# A minibinder against the iron-sulfur subunit of a bacterial oxidoreductase

The starting design is an 85-residue minibinder that lays its β-strands across loops and helices of its target, the iron-sulfur subunit of a bacterial oxidoreductase. All structures and binding effects here are model predictions, and experiments might show otherwise.

Target sequence: MGYHRITLTVNGVMELVDVPSNMTLLQMLREKLGLTGTKNGCASGECGACTVMLNGEPVNSCMVLAVECDGADVVTVEGLAKNGQLDPLQEAIIETGGVQCGFCTPGILISSRALLNRNPKPTEFEIREAISGNLCRCTGYNRIVEAVKKVAGTE

Starting design: DEYHRPYGFERYKGNIFVMETPRGAAWVWRKGDNFFILHRGVIRRLSRDVVRSSEMERRIKEYFPDLAREYRRLVERFIREVLLQ

The predicted pose of the binder on its target:
């Protein structure tokens, strides 16, 4: 049994976790930490449903081993709302009606938040590029793009 | 809108209401015939038909598995008695 003890910050909280060497970050988040907002979609990295922020960068958590995240900072969709206050992206997607199919929205929010953290005034092209790894079969990207533009104040 | 307070909810912004719980805040709102709950980052949708049916209790229990019954009841009552109107 190849278990490894790792320490990382998840949504601002330090966690000490014993993980098997083959456990993905997605599995650790869902199964060890009970953070089930991050979805398992295609397991191939194409759909982006498993997107989380790892050290400030959007990554497909299904393609990352938990042991590789020792000492890391992870943000999942659960970590966007703080102190009873929604992330402005959450408010905007509600307002624009970019309502989830239950599949794509967590990853899209994370990708968009990562974009805005690095570039507070993205162009429409940059927004579409940032979420291009997040497949959304149930909603159009237009309402999501509108929500990001609203938060950024661009248009 | 003072009638939301007996259910433990406060107005958050616009038509969105919020209740603090030991498991994080729960935000609820209505849009048309759909009722939405955002809790721990996940948005859930309930149709008008579900809200009016016995299925509502099962769905709320599913959405809040670690939340005490008193809070689940407050969410159910708020949606049915305030938002459904």
């Amino acid at each position: 049994m190849g278990y490894h003890r790792i320490t990382l910050t998840v949504n601002g909280v330090m966690e000490l976790v014993d993980v098997p060497s083959n456990m993905t970050l997605l599995q650790m988040l869902r199964e060890k930490l009970g953070l089930t907002g991050t979805k398992n979609g295609c397991a191939s990295g194409e759909c982006g449903a498993c997107t989380v922020m790892l050290n400030g960068e959007p990554v497909n958590s299904c393609m990352v081993l938990a042991v590789e995240c020792d000492g890391a900072d992870v943000v999942t969709v659960e970590g966007l709302a703080k102190n009873g206050q929604l992330d402005p992206l959450q408010e905007a997607i509600i307002e624009t009606g970019g309502v989830q199919c239950g599949f794509c929205t967590p990853g899209i929010l994370i990708s968009s938040r990562a974009l805005l953290n690095r570039n507070p005034k993205p162009t429409e092209f940059e927004i579409r590029e940032a979420i291009s790894g997040n497949l959304c079969r149930c909603t159009g990207y237009n309402r999501i793009v509108e929500a990001v533009k609203k938060v950024a104040g661009t248009e | 809108d003072e009638y939301h307070r007996p259910y433990g909810f406060e107005r958050y912004k616009g038509n969105i209401f919020v209740m603090e719980t030991p498991r994080g805040a729960a935000w609820v709102w209505r849009k048309g015939d759909n009722f939405f709950i955002l809790h721990r980052g996940v948005i859930r949708r309930l149709s008008r038909d579900v809200v009016r049916s016995s299925e509502m209790e099962r769905r709320i229990k599913e959405y809040f598995p670690d939340l005490a019954r008193e809070y689940r009841r407050l969410v159910e009552r708020f949606i049915r008695e305030v938002l459904l109107q």

On the binder's first strand, Tyr12 hydrogen-bonds to target Glu91 and the backbone of Leu86, while Lys13 forms a salt bridge with Glu91. Binder Trp27 and Leu38 rest against target Leu86, Ile16 and Trp29 against target Ile94, and Phe36 against target Val99. Binder Arg44 sits near another positive charge, target Lys39.

## The loop at positions 40 and 41 and nearby strands

Problem: Binder Gly41, in the loop between strands 4 and 5, grazes target Val77, Glu78 and Gln90. What does G41L do?

Solution: Predicted binding is far weaker, and the mutant cannot be placed reliably on the target. There may be no room for leucine, or the loop may need backbone angles that only glycine adopts easily.

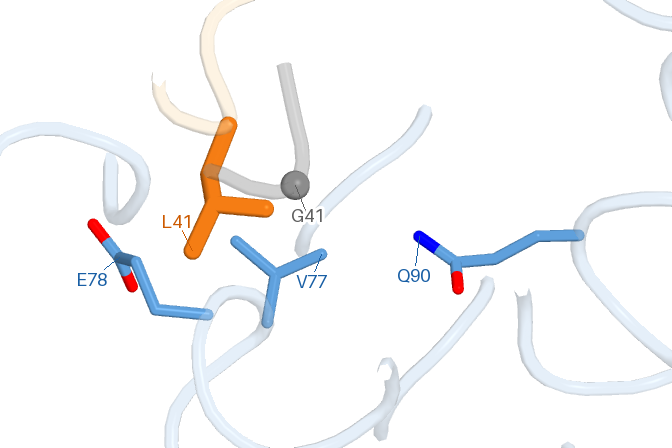
G41L beside Val77, Glu78 and Gln90, with the old residue gray, the new side chain orange and target residues blue. Throughout, dashed lines are the polar contacts of just the one model drawn; the discussion ignores those that don't recur across predictions.

Problem: Binder Glu20 on strand 2 brushes target Gly84, Leu38 on strand 4 lies against target Leu86, and loop residue Arg40 skims target Gly34, Leu35 and Glu78. How do E20Q, L38E and R40I fare together?

Solution: The combination is computed to be highly unfavorable, and no trustworthy complex emerges. Putting a carboxylate against hydrophobic Leu86 is a plausible cost, though the three changes cannot be separated.

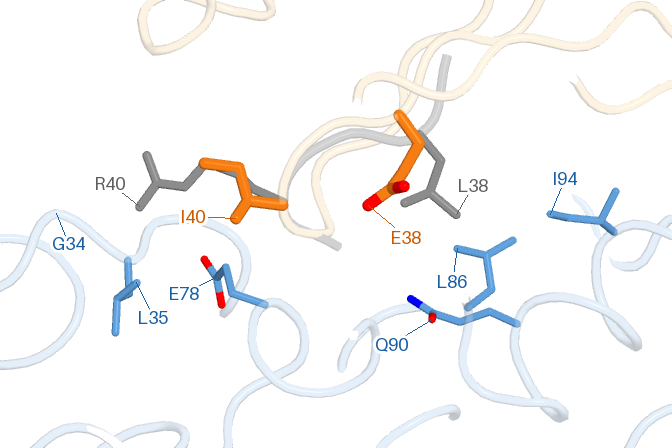
R40I and L38E, overlaid on the earlier pose, with target Gly34, Leu35, Glu78, Leu86, Gln90 and Ile94.

Problem: Binder Lys31 on strand 3 makes slight contact with target Glu95 and Gly97. What follows from K31P?

Solution: Predicted binding is much weaker, with the binder's position uncertain. Proline lacks the backbone NH used in strand pairing, so it probably distorts the sheet.

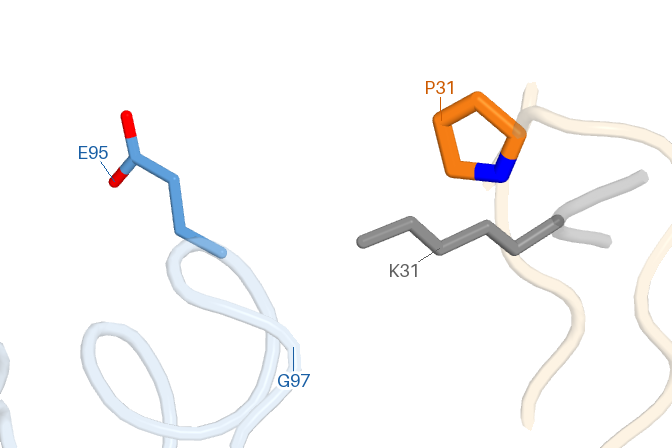
K31P, overlaid on the earlier pose, with target Glu95 and Gly97.

Problem: Binder Lys31 and Arg40 have the light contacts just described, while Ile43 on strand 5 has no steady partner. What about K31R, R40Y and I43N?

Solution: This mutant is computed to be strongly unfavorable and finds no dependable placement. A ring in the loop, or asparagine's poor fit to strands, could be responsible, but neither is tested alone.

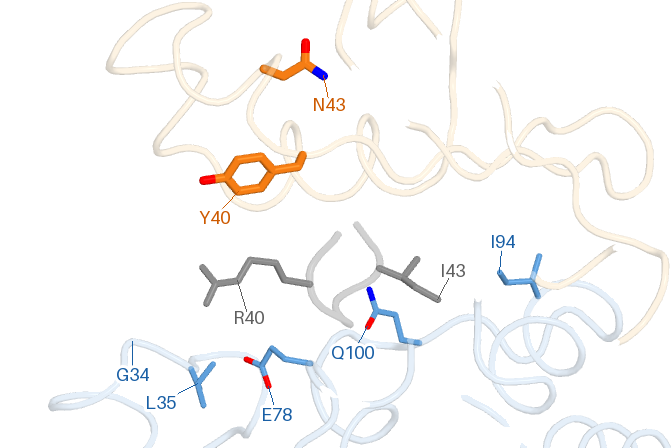
R40Y and I43N, overlaid on the earlier pose, with target Gly34, Leu35, Glu78, Ile94 and Gln100.

Problem: Binder Tyr12 lies against target Gln85 as well as its hydrogen-bond partners Leu86 and Glu91. Binder Leu38 also meets Leu86, and Val42 on strand 5 grazes target Gly37. What do Y12F, L38I and V42N bring?

Solution: Predicted binding is about the same, so the start remains the running best. Without the hydroxyl, Phe12 loses the hydrogen bonds and keeps only Gln85. Ile38 reaches target Ile94 as well as Leu86, and Asn42 brushes target Lys39. Binder Lys31 and Arg44 gain hydrogen bonds to the backbones of target Glu95 and Cys101, respectively, so gains may offset losses.

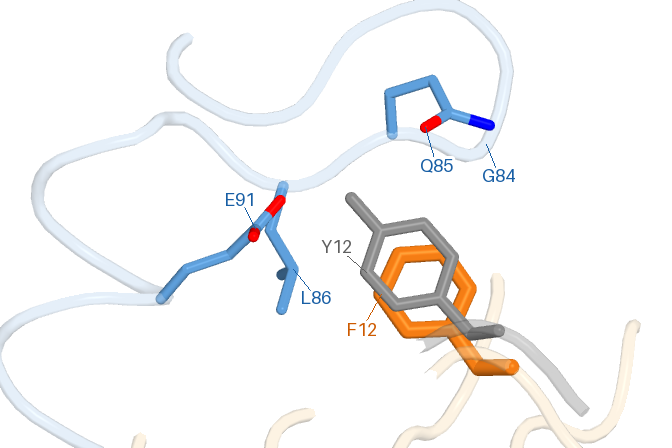
Y12F with target Gly84, Gln85, Leu86 and Glu91.

Problem: Return to binder Gly41, just within reach of target Val77, Glu78 and Gln90. How does G41H, with its polar ring, compare with the running best?

Solution: Predicted binding is far weaker, and the arrangement of the complex is unclear. Since histidine and leucine fare alike, size or backbone geometry probably matters more than polarity.

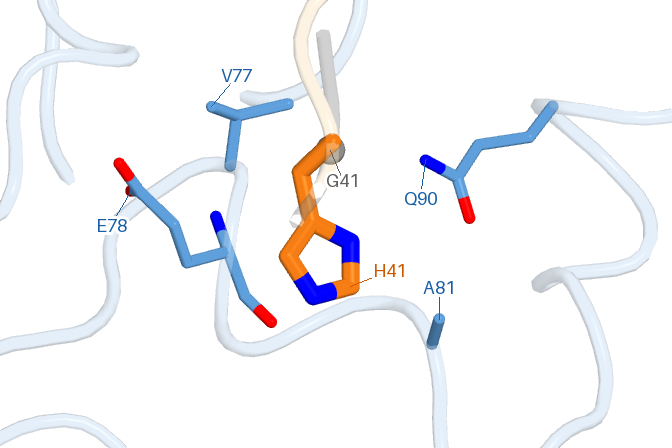
G41H with target Val77, Glu78, Ala81 and Gln90.

## Across the sheet

Problem: Binder His39 on strand 4 makes no consistent contact with the target. What happens with H39W?

Solution: Predicted binding is far stronger, and this mutant becomes the running best. Trp39 has no steady target partner either, so contacts do not explain the gain. Tryptophan might stabilize the sheet or the adjoining loop.

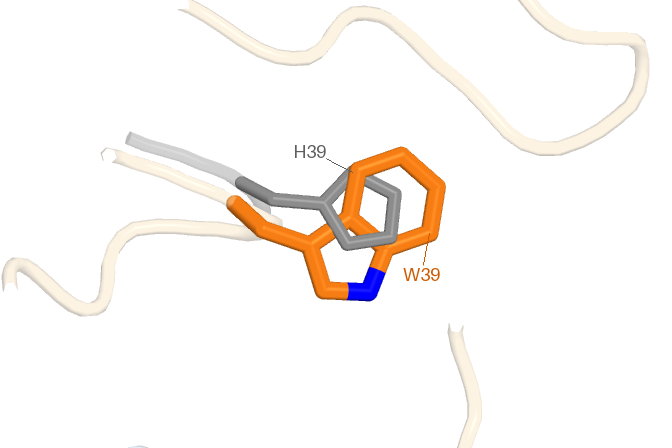
H39W, with no target residue close enough to draw.

Problem: Binder Ala25 on strand 3 lightly touches target Gly84. What is the effect of A25D?

Solution: The change is computed to be unfavorable. Asp25 forms a salt bridge with target Lys39, but the binder sits differently. Aspartate is costly to desolvate and poorly suited to strands, which may outweigh the ion pair.

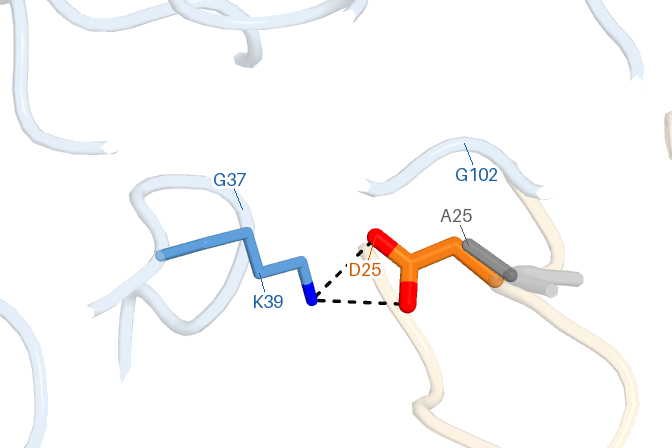
A25D, with the old binder overlaid on the new pose, near target Gly37, Lys39 and Gly102.

Problem: Binder Ala26 on strand 3, Trp39 on strand 4 and Lys61 on helix 2 all lack steady target contacts. Where do A26V, W39H and K61R lead?

Solution: They lead to much weaker predicted binding and no reliable docking. Undoing H39W is the likeliest cause, given its effect alone, though the other changes may contribute.

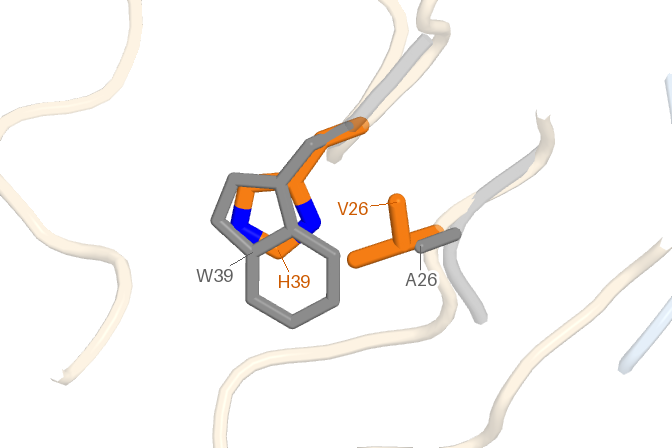
A26V and W39H, with no target residue near enough to show.

Problem: In the running best, binder Tyr12 hydrogen-bonds to target Leu86 and Glu91, Arg40 skims target Leu35, Val77 and Glu78, and Ile43 rests on target Val99. How do Y12L, R40H and I43M fare?

Solution: The set is computed to be very unfavorable, leaving the binding geometry unresolved. Leucine lacks both tyrosine's ring and its hydroxyl, which may loosen the hold around Leu86, but the other two changes could matter as much.

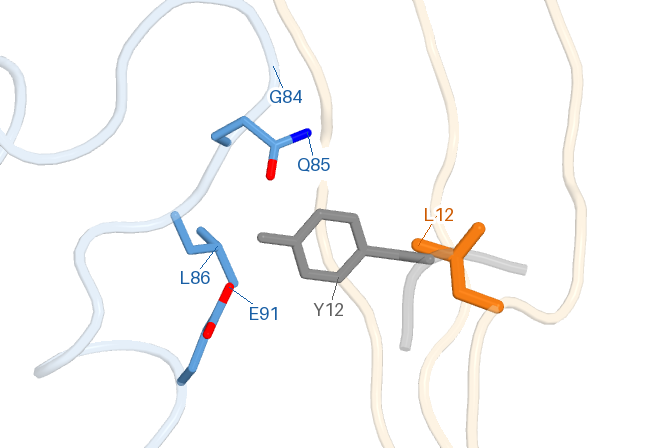
Y12L, overlaid on the earlier pose, with target Gly84, Gln85, Leu86 and Glu91.

Problem: Binder Trp27 on strand 3 covers target Ala81, Gly84, Gln85 and Leu86. Binder Phe36 on strand 4 grazes target Val99 and Gln100, while Glu70 on helix 3 has no steady contact. What comes of W27F, F36Y and E70R?

Solution: Predicted binding becomes far weaker, and no placement is convincing. A smaller ring at position 27 may cover the target loop poorly, although this mutant does not isolate that effect.

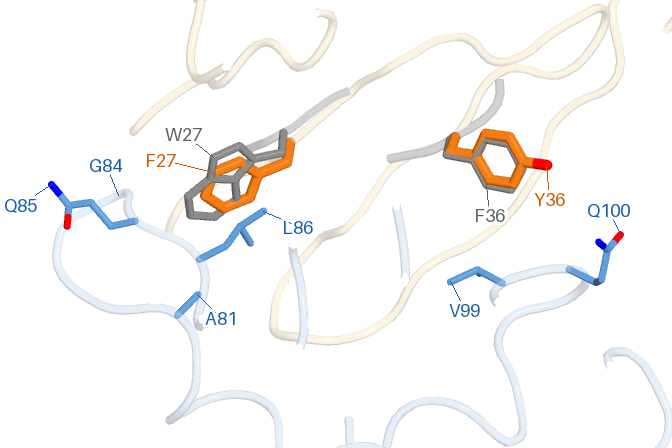
W27F and F36Y with target Ala81, Gly84, Gln85, Leu86, Val99 and Gln100.

## The rim of the interface and its surroundings

Problem: On binder strand 2, Val18 has no steady contact and Glu20 brushes target Gly84. Binder Lys31 lies near the like charge of target Arg143. What do V18K, E20R and K31R do?

Solution: Together they are computed to be favorable, and all three join Trp39 in the running best. Lys18 lies against target Gly84 and hydrogen-bonds to its backbone, while Arg20 has no steady partner. Arg31 hydrogen-bonds to the backbone of target Glu95 and rests on Gly97, still near Arg143. Long side chains reaching backbone carbonyls plausibly explain the gain, but no single change can claim it.

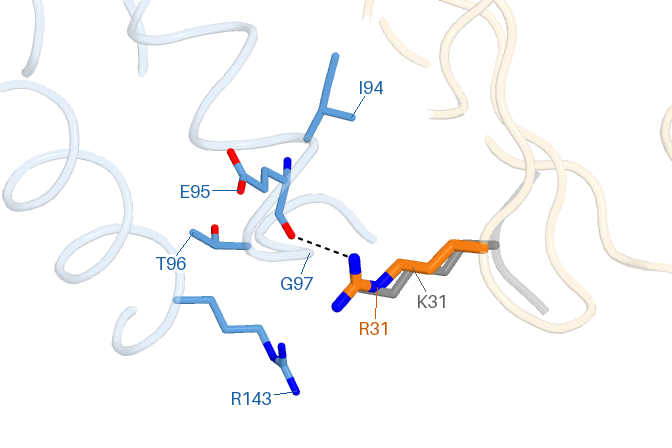
K31R with target Ile94, Glu95, Thr96, Gly97 and Arg143.

Problem: Binder Ala25 now has no consistent target contact. How does A25D behave in this setting?

Solution: Predicted binding is far weaker. Asp25 only grazes target Gly84, and binder Lys18 no longer lies snugly against that residue, although Arg31 gains a hydrogen bond to the backbone of target Thr96. In both settings, aspartate seems to disturb how the sheet meets the target.

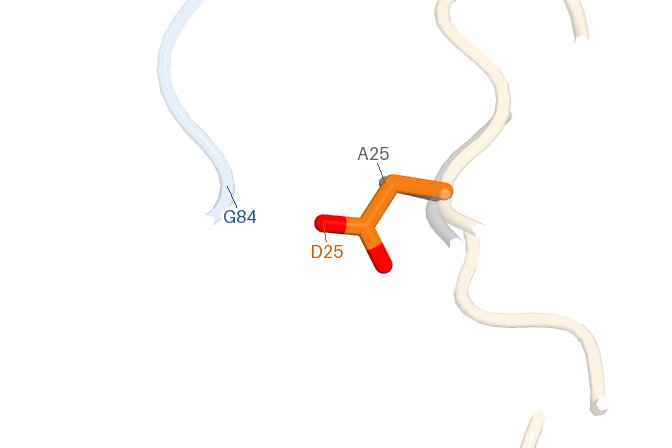
A25D with target Gly84.

Problem: Binder Ser54 on helix 2 has no regular partner on the target. Does S54G alter anything?

Solution: Predicted binding is essentially unchanged, and the running best keeps serine. Gly54 makes no steady contact either, and the helix apparently tolerates the added flexibility.

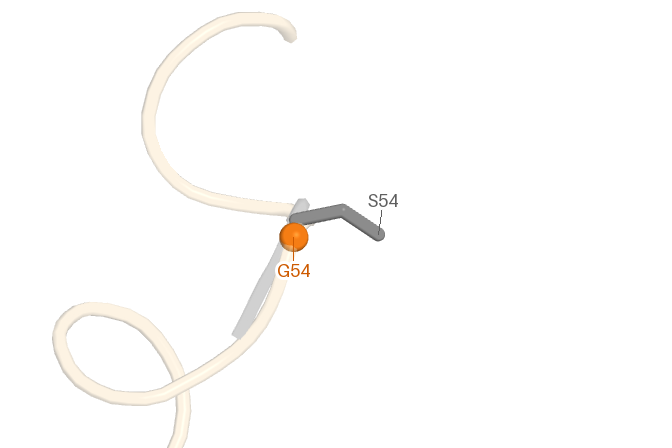
S54G, with no target residue within drawing range.

Problem: Binder Arg40 skims target Gly34, Leu35, Val77 and Glu78, Gly41 grazes target Val77 and Gln90, and Val42 brushes target Gly37 and Lys39. What results from R40Q, G41N and V42A?

Solution: The trio is computed to be highly unfavorable, with no well-defined complex. Losing Gly41 could suffice, judging by the single changes there.

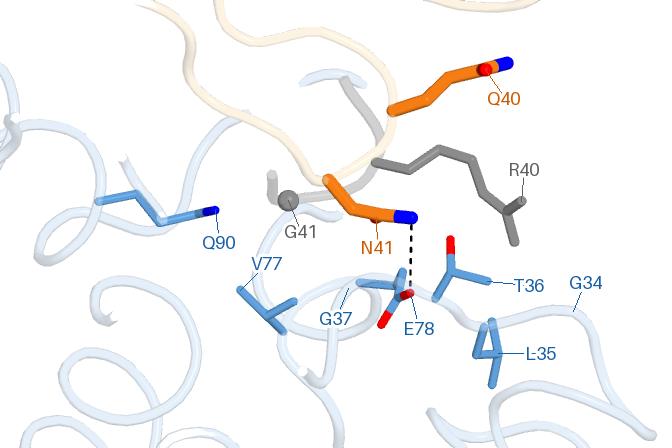
G41N and R40Q with target Gly34, Leu35, Gly37, Val77, Glu78 and Gln90.

Problem: Binder Trp27 covers target Ala81 and Gly84 through Leu86. Binder Arg31 and, on strand 5, Arg45 hydrogen-bond to the backbones of target Glu95 and Gln100, respectively. What about W27F, R31D and R45V?

Solution: Much weaker predicted binding results. Phe27 retains only Leu86, Asp31 scarcely reaches target Gly97, and Val45 rests on target Cys101. Reduced loop coverage and the lost hydrogen bonds probably share the blame.

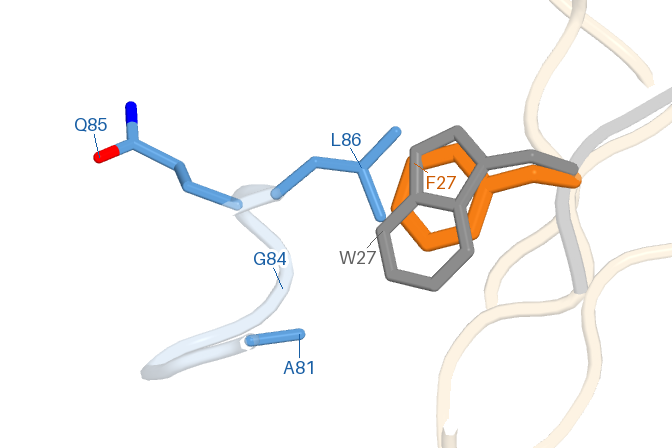
W27F with target Ala81, Gly84, Gln85 and Leu86.

## The whole interface

The best design overall carries V18K, E20R, K31R and H39W. Its predicted binding is far stronger than the start's, and its interface is modelled with confidence.

Final design: DEYHRPYGFERYKGNIFKMRTPRGAAWVWRRGDNFFILWRGVIRRLSRDVVRSSEMERRIKEYFPDLAREYRRLVERFIREVLLQ

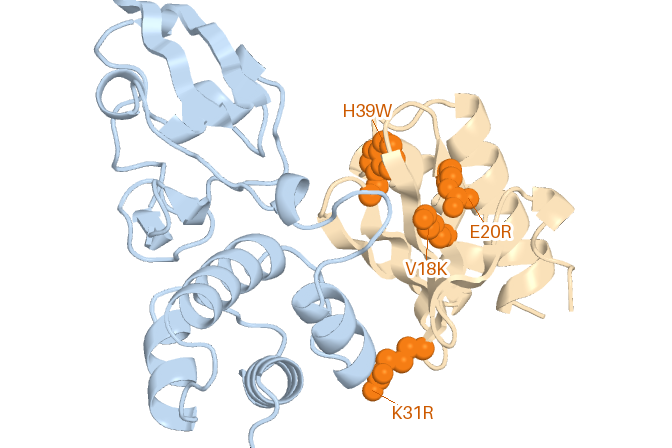
The final complex, with the target pale blue, the binder pale orange and side chains that differ from the start as orange spheres.

The predictions favor a sheet that presents hydrophobic side chains to this target: binder Tyr12, Trp27 and Leu38 around target Leu86, Ile16 and Trp29 on target Ile94, and Ile43 on target Val99. Position 27 appears to prefer the large tryptophan ring, whereas Phe12 and Ile38 are tolerated in one combination.

Around that core, the favored design uses hydrogen-bond donors. Binder Tyr12 and Lys13 engage target Glu91, while the long, positive Lys18, Arg31 and Arg45 reach the target backbone at Gly84, Glu95 and Gln100. Tryptophan is strongly favored over histidine at binder position 39, despite having no steady target contact.

The predictions argue against replacing binder Gly41, or placing proline at 31 or aspartate at 25. Less certainly, since these come only in combinations, they also disfavor acidic residues at 31 or 38, leucine at 12, and replacements for Arg40 or Ile43.